# A nanobody against a DUF1492 domain-containing protein

The site on this DUF1492 domain-containing protein from *Mogibacterium diversum* poses a problem of mixed chemistry. Its helices and loops set acidic and basic side chains among tyrosines and aliphatic residues, so a binder must cover nonpolar surface while accommodating nearby charges. All structures and outcomes here come from computation, not from experiment.

Target sequence: MNINKYLMQIRFLNRKIRRLRADIEILREHCDLCAIELDPNKVQKSRNFSNPIDYVIDKERELNDAIREVDNKRSEIIKMIELVENPKAYEILYMYYVQEYEMKTICEILDITYSWGYKLKKTGLDIIRQKTTQ

Starting nanobody: EVQLVESGGGLVQAGGSLRLSCAASGFTSRKWSSYWYRQAPGKEREWVAAIFFTGKIFYADSVKGRFTISRDNSKNTVYLQMNSLKPEDTAVYYCNVKLYPSRNRAENYWGQGTQVTVSS

Here is the predicted structure of the unmutated complex.
């Protein structure tokens, strides 16, 4: 397994959550407008079609399920990062993959060279690989 | 301004216990990591224990099983419980705190240190 590719998924999922939450806000604004147009005094058919409202309810549920899925994956990734018993490597992996810091910023914050920072990142990934290899 | 005040140091006989405190003030960040370092006379400063903002805890091999780091977020205070102290633990103990005020920024602060002396 490519541990780097696996852990990089958290950045993609974070972006997906931000987009999905923005979509919820857009859908809620649209639903508010639909509620205005669905004024009972103006709706002629008694029956029943709220396809736009059913769509919004279904989409919001889908978005919440996706958010829950990302939280589950974050928990899995955190557990893998928790396998790292080297404190500097642990900190770099967490900042890079979970918090989305760039390596340049991490090295500046930790006051280490870029070369040493990348070496520590590799050390952390190797620890995870070793502890998860069958 | 962020300030760190260590306390709880002193003289203790071998086998004894001490509890160090590091009270941090002057910040409102919800994320902070805490570290204990020590420096014996004539030696380089060495890391002892850490508690990261995630709650993950690490210990140096020389103190595992004897020292316990903990944190009280309501008081912005980190503790180091030192049991079964040895003369080799004699050093000035320093608190170090990292703050993460934003996604792209972290800040480091150091305390002035507290002396721990373990007599044989």
């Amino acid at each position: 397994m490519n541990i780097n590719k696996y852990l990089m998924q958290i950045r993609f999922l974070n972006r997906k959550i931000r987009r999905l939450r923005a979509d919820i806000e857009i859908l809620r604004e649209h639903c508010d407008l639909c509620a205005i147009e669905l004024d009972p005094n103006k709706v002629q058919k008694s029956r029943n079609f709220s396809n736009p409202i059913d769509y919004v309810i279904d989409k919001e549920r889908e978005l919440n399920d996706a958010i829950r899925e990302v939280d589950n994956k974050r928990s899995e990734i955190i557990k893998m990062i928790e396998l790292v018993e080297n404190p500097k490597a642990y900190e770099i992996l967490y900042m890079y993959y979970v918090q989305e810091y760039e390596m340049k910023t991490i090295c500046e914050i930790l006051d280490i060279t870029y070369s040493w920072g990348y070496k520590l990142k590799k050390t952390g990934l190797d620890i995870i690989r070793q502890k998860t290899t069958q | 301004e962020v300030q760190l005040v260590e306390s709880g140091g002193g003289l203790v006989q071998a086998g004894g216990s001490l509890r160090l405190s590091c009270a941090a003030s002057g910040f409102t960040s919800r994320k902070w990591s805490s570290y204990w370092y020590r420096q014996a006379p004539g030696k380089e400063r060495e890391w002892v224990a850490a508690i990261f903002f995630t709650g993950k805890i690490f210990y140096a091999d020389s103190v595992k099983g004897r020292f316990t780091i903990s944190r009280d977020n309501s008081k912005n205070t980190v503790y180091l419980q030192m049991n079964s102290l040895k003369p080799e633990d004699t050093a000035v103990y320093y608190c170090n705190v990292k703050l993460y005020p934003s996604r792209n920024r972290a800040e480091n602060y150091w305390g002035q240190g507290t002396q721990v002396t373990v007599s044989s």

Numbering is sequential along each chain rather than by antibody convention. Each mutant is built on, and compared with, the best design so far, called the working design.

## The CDR2 edge and the CDR3 backbone

The first mutant has leucine in place of the binder's Phe53, which rests against target Tyr94 and Gln99. With this substitution, the binder is predicted to bind about as before. Leucine keeps Tyr94 and loses Gln99, suggesting that the latter contact is dispensable. Phe53 stays.

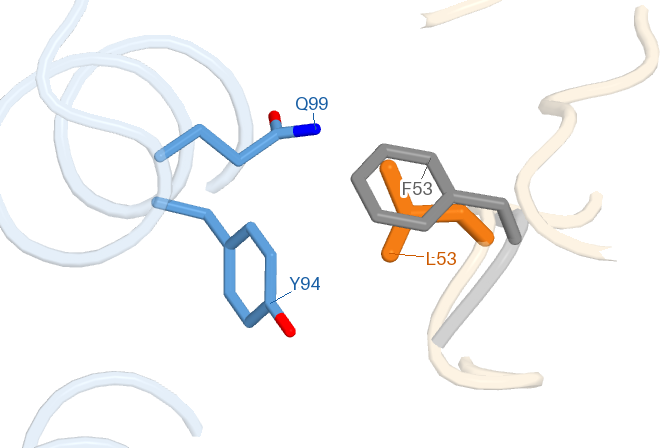
Leucine in place of Phe53 near target Tyr94 and Gln99, with the old side chain gray, the new one orange and target residues blue. Each close-up shows one of several predicted models, with close polar atoms joined by dashes; the text goes by what most predictions agree on, which may be fewer bonds.

Next, glutamine replaces binder Arg105, whose backbone hydrogen-bonds to target Tyr101. The mutant is expected to track the working design closely and is not adopted. The bond persists, probably because it needs only the main chain.

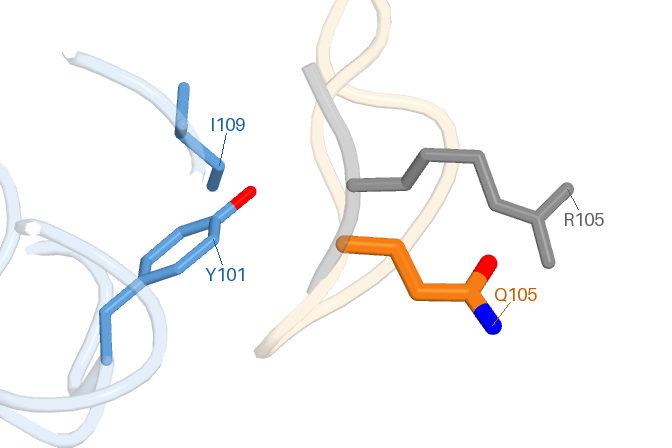
Glutamine in place of Arg105, with target Tyr101 and Ile109.

Serine is then tested in place of the same arginine. Against the working design, predicted binding is equivalent. Even this short side chain preserves the backbone bond to target Tyr101, and Arg105 remains.

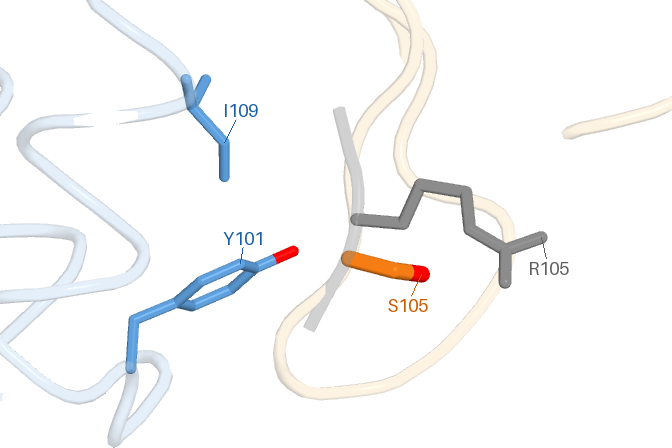
Serine in place of Arg105, with target Tyr101 and Ile109.

## CDR3 near target Glu91

Arginine takes the place of binder Lys98, which lies against target Leu110. The binder now engages the target more readily in the prediction, and this mutant becomes the working design. Arg98 forms a salt bridge with target Glu91 and touches Ile109, although binder Lys56 loses its salt bridge to target Glu82. Arginine's longer reach and broad charged group probably suit the Glu91 carboxylate.

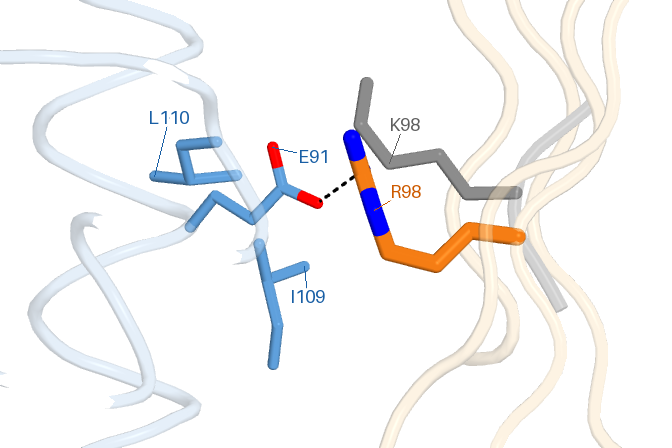
Arginine in place of Lys98, with target Glu91, Ile109 and Leu110.

Another mutant has arginine in place of binder Tyr100, which by now only grazes target Glu91, Gln99 and Tyr101. With arginine included, the binder is expected to underperform the working design, so it is dropped. Arg100 merely brushes Gln99. Binder Pro101 gains contacts with target Tyr101 and Ile109, while Arg105 loses its backbone bond, suggesting an unfavorable shift of the loop.

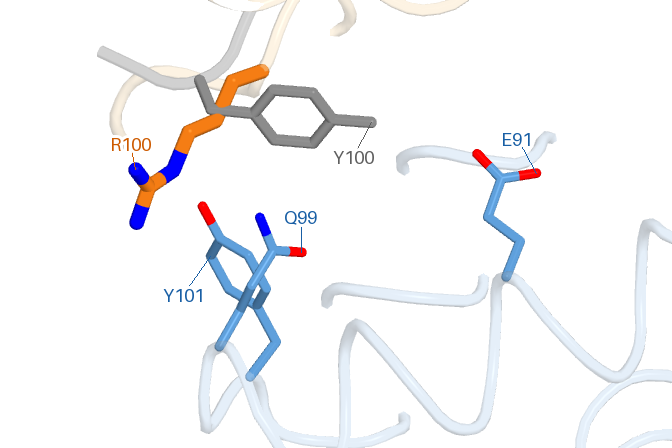
Arginine in place of Tyr100, with target Glu91, Gln99 and Tyr101.

## Position 58 and the CDR3 loop

Leucine in place of binder Phe58 is paired with methionine in place of Arg105. The phenylalanine covers target Glu85, Pro87 and Tyr90, and the arginine makes its backbone bond to Tyr101. Predicted binding is weaker than for the working design, and neither substitution is kept. Met105 retains the bond, but Leu58 loses Tyr90, and binder Lys56 loses a salt bridge to target Glu85. Lost aromatic packing is a plausible cause, though the two substitutions are not separated.

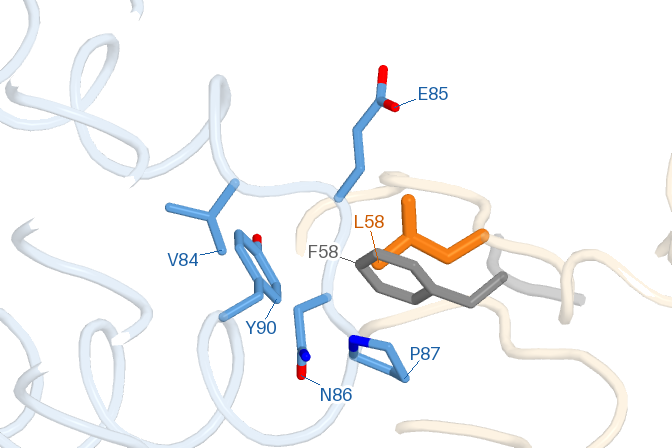
Leucine in place of Phe58, with target Val84, Glu85, Asn86, Pro87 and Tyr90.

Tyrosine next replaces binder Arg105, the backbone partner of target Tyr101. The binder is predicted to bind much as before, so arginine stays. The bond survives, apparently indifferent to a bulky ring.

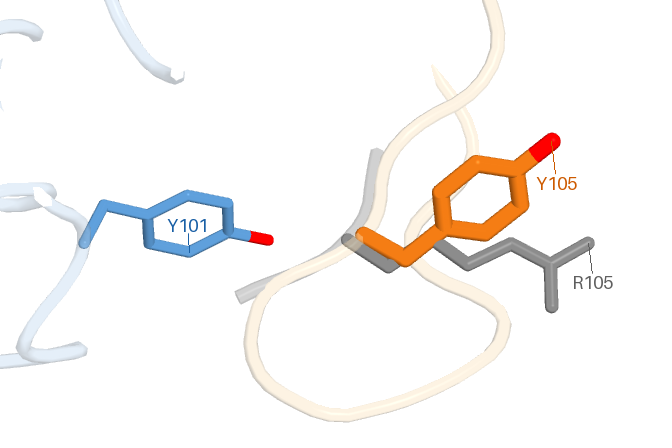
Tyrosine in place of Arg105, with target Tyr101.

One mutant combines phenylalanine in place of binder Tyr100 with glycine in place of Ser102. Both old residues lightly touch target Tyr101, and Tyr100 also grazes Glu91 and Gln99. With the pair included, the binder is expected to outbind the working design, and both are carried forward. Phe100 adds only a faint contact with target Met95, and Gly102 stays marginal, so contacts explain little. Removing a hydroxyl or freeing the loop may help, but neither substitution can be credited alone.

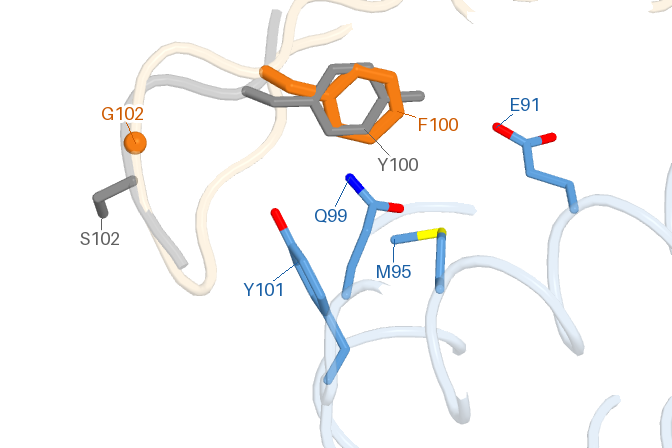
Phenylalanine in place of Tyr100 and glycine in place of Ser102, with target Glu91, Met95, Gln99 and Tyr101.

Tyrosine then replaces binder Phe58, which sits on target Glu85, Pro87 and Tyr90, while methionine replaces Ala106, which meets target Ile109. Against the working design, predicted binding is far weaker, and the pair is discarded. The mutant has no reliably modelled placement on the target. Both side chains grow, so crowding is conceivable at either position.

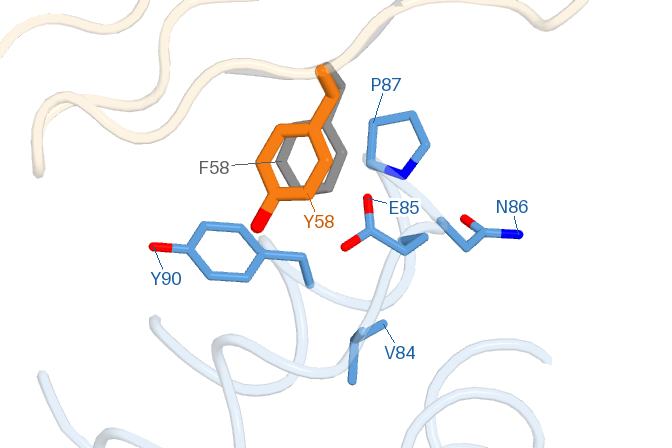
Tyrosine in place of Phe58, laid onto the earlier design's pose, with target Val84, Glu85, Asn86, Pro87 and Tyr90.

Aspartate takes the place of binder Leu99, which has no consistent target contact. The binder is now predicted to bind more readily, and this mutant becomes the working design. Asp99 also lacks steady contact, but binder Phe58 gains target Asn86 and Arg98 gains Leu110. The effect appears indirect, perhaps through the shape or charge of CDR3.

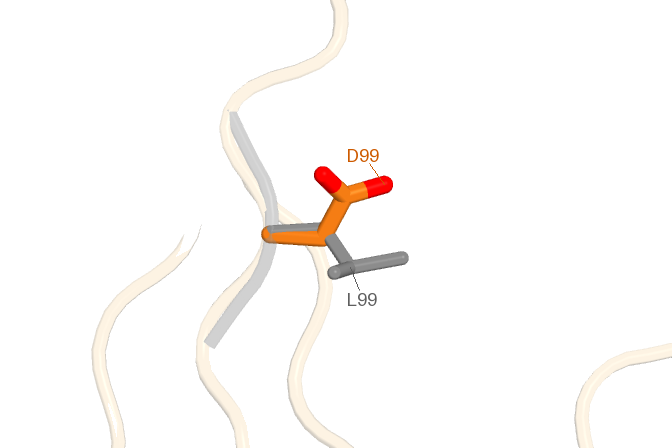
Aspartate in place of Leu99, with no target residue close enough to be drawn.

Isoleucine in place of binder Pro101, which makes no steady contact, accompanies tyrosine in place of Arg105, whose backbone meets target Tyr101. This mutant is expected to track the working design and is not adopted. Ile101 makes no steady contact either, and Tyr105 keeps the bond. New hydrogen bonds join binder Gly102 to target Tyr101, and binder Asn104 to target Glu102 and Thr105, evidently without net benefit.

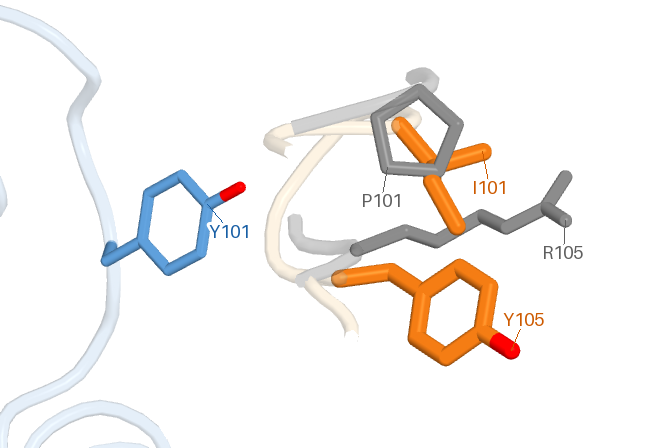
Tyrosine in place of Arg105 and isoleucine in place of Pro101, with target Tyr101.

## The CDR2 face and its CDR3 neighbors

Tyrosine replaces binder Lys56, which hydrogen-bonds to the backbone of target Glu82 and lies along Tyr90. Predicted binding is far weaker than for the working design, so lysine stays. Tyr56 only rests against Glu82, and binder Phe52, Phe58 and Arg98 lose target Pro87, Asn86 and Leu110, respectively. A rigid, neutral ring probably cannot mimic a flexible chain whose amine reaches the backbone in this acidic region.

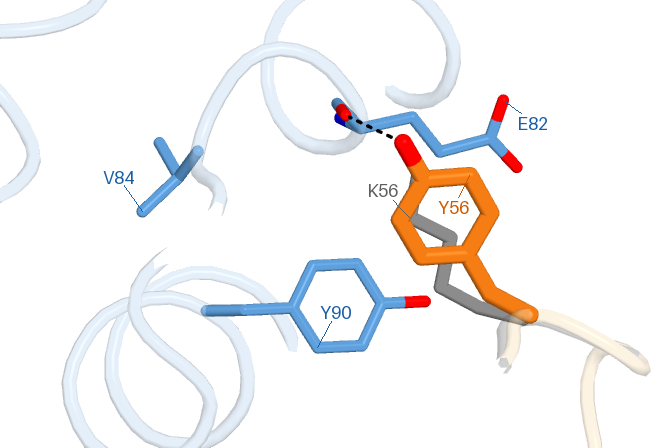
Tyrosine in place of Lys56, with target Glu82, Val84 and Tyr90.

Tyrosine in place of binder Arg105, still bonded to target Tyr101, is now tested alone on the current working design. Predicted binding is again about unchanged. The backbone bond holds, and Arg105 is retained.

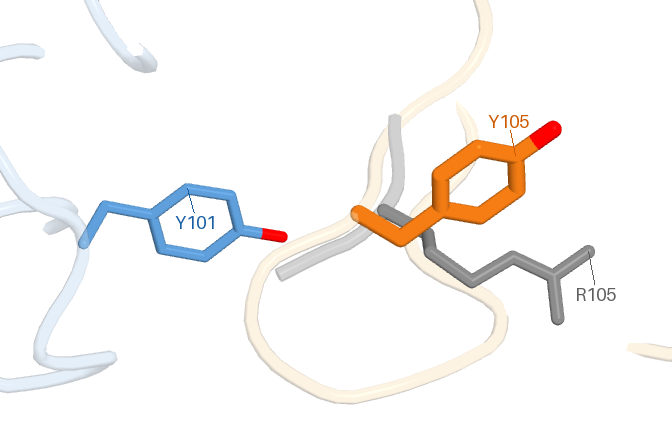
Tyrosine in place of Arg105, with target Tyr101.

Valine replaces binder Phe53, which contacts target Tyr94 and Gln99. With valine included, the binder is expected to fall short of the working design, and it is set aside. Val53 keeps only Tyr94, as leucine does, so losing Gln99 is an insufficient explanation. The Pro87, Asn86 and Leu110 contacts elsewhere on the target also lapse. Valine may be too short to support this face, although leucine's neutral result comes from an earlier design.

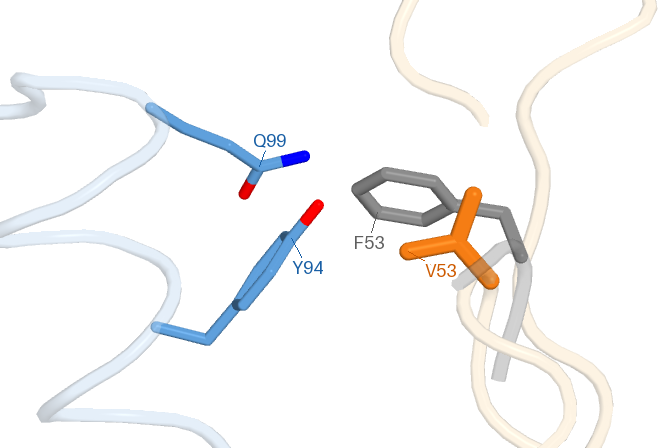
Valine in place of Phe53, with target Tyr94 and Gln99.

Tyrosines replace both binder Phe52, which lies against target Pro87, Tyr90 and Glu91, and binder Asn104, which skims target Glu100 and Tyr101. Relative to the working design, predicted binding is weaker, and neither is kept. Tyr52 hydrogen-bonds to Glu91 and the Pro87 backbone, and Tyr104 rests on Glu100. However, binder Arg98 loses its packing against Glu91 and Leu110, and Phe58 loses Asn86. The new hydroxyl may disturb the arrangement around Glu91, but Tyr104 could also be responsible.

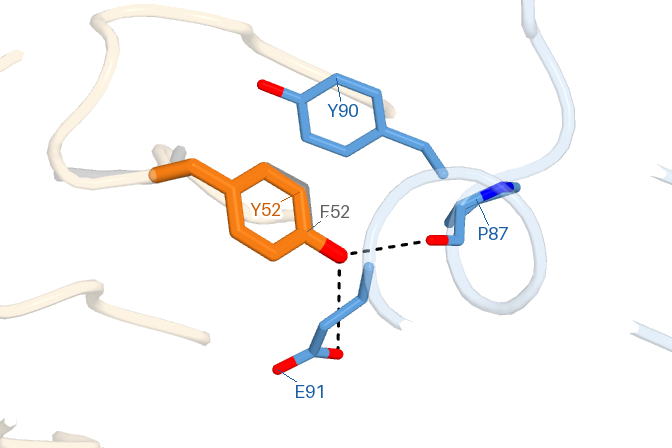
Tyrosine in place of Phe52, with target Pro87, Tyr90 and Glu91.

Glutamate takes the place of binder Arg98, which forms a salt bridge with target Glu91, touches Leu110 and sits near the like-charged Lys88. The binder is now predicted to bind far less readily, and arginine stays. Glu98 brings a negative charge beside Glu91, and binder Phe52 loses target Pro87. Repulsion replacing a salt bridge is the likely cause, consistent with arginine's advantage over lysine.

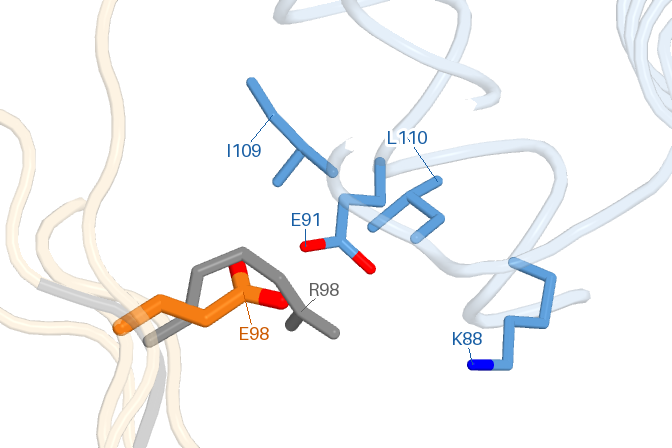
Glutamate in place of Arg98, with target Lys88, Glu91, Ile109 and Leu110.

## What the target favors

The best design carries Arg98, Asp99, Phe100 and Gly102. It is predicted to bind far better than the starting nanobody, with moderate confidence in the modelled interface.

Final nanobody: EVQLVESGGGLVQAGGSLRLSCAASGFTSRKWSSYWYRQAPGKEREWVAAIFFTGKIFYADSVKGRFTISRDNSKNTVYLQMNSLKPEDTAVYYCNVRDFPGRNRAENYWGQGTQVTVSS

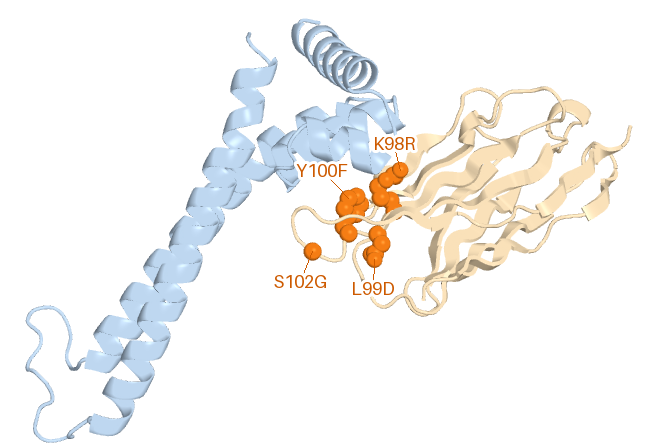
The whole final complex, with the target pale blue, the binder pale orange and side chains that differ from the start as orange spheres.

The predictions favor a long cation at binder position 98, facing target Glu91, and lysine at 56, reaching the Glu82 backbone. They favor keeping phenylalanines at 52 and 58 around target Pro87 and Tyr90, although these are altered only in double mutants. Position 53 appears to need a hydrophobic side chain larger than valine against target Tyr94. Binder Tyr35, Tyr37, Thr54 and Asn108 add hydrogen bonds but remain untested.

In CDR3, the predictions prefer aspartate at 99 and phenylalanine at 100 together with glycine at 102, despite little direct contact. Position 105 works through its backbone and accepts varied side chains. The predictions disfavor glutamate at 98, arginine at 100, tyrosine at 56, and enlarging 58 and 106 together. Extra hydrogen bonds alone do not ensure better predicted binding.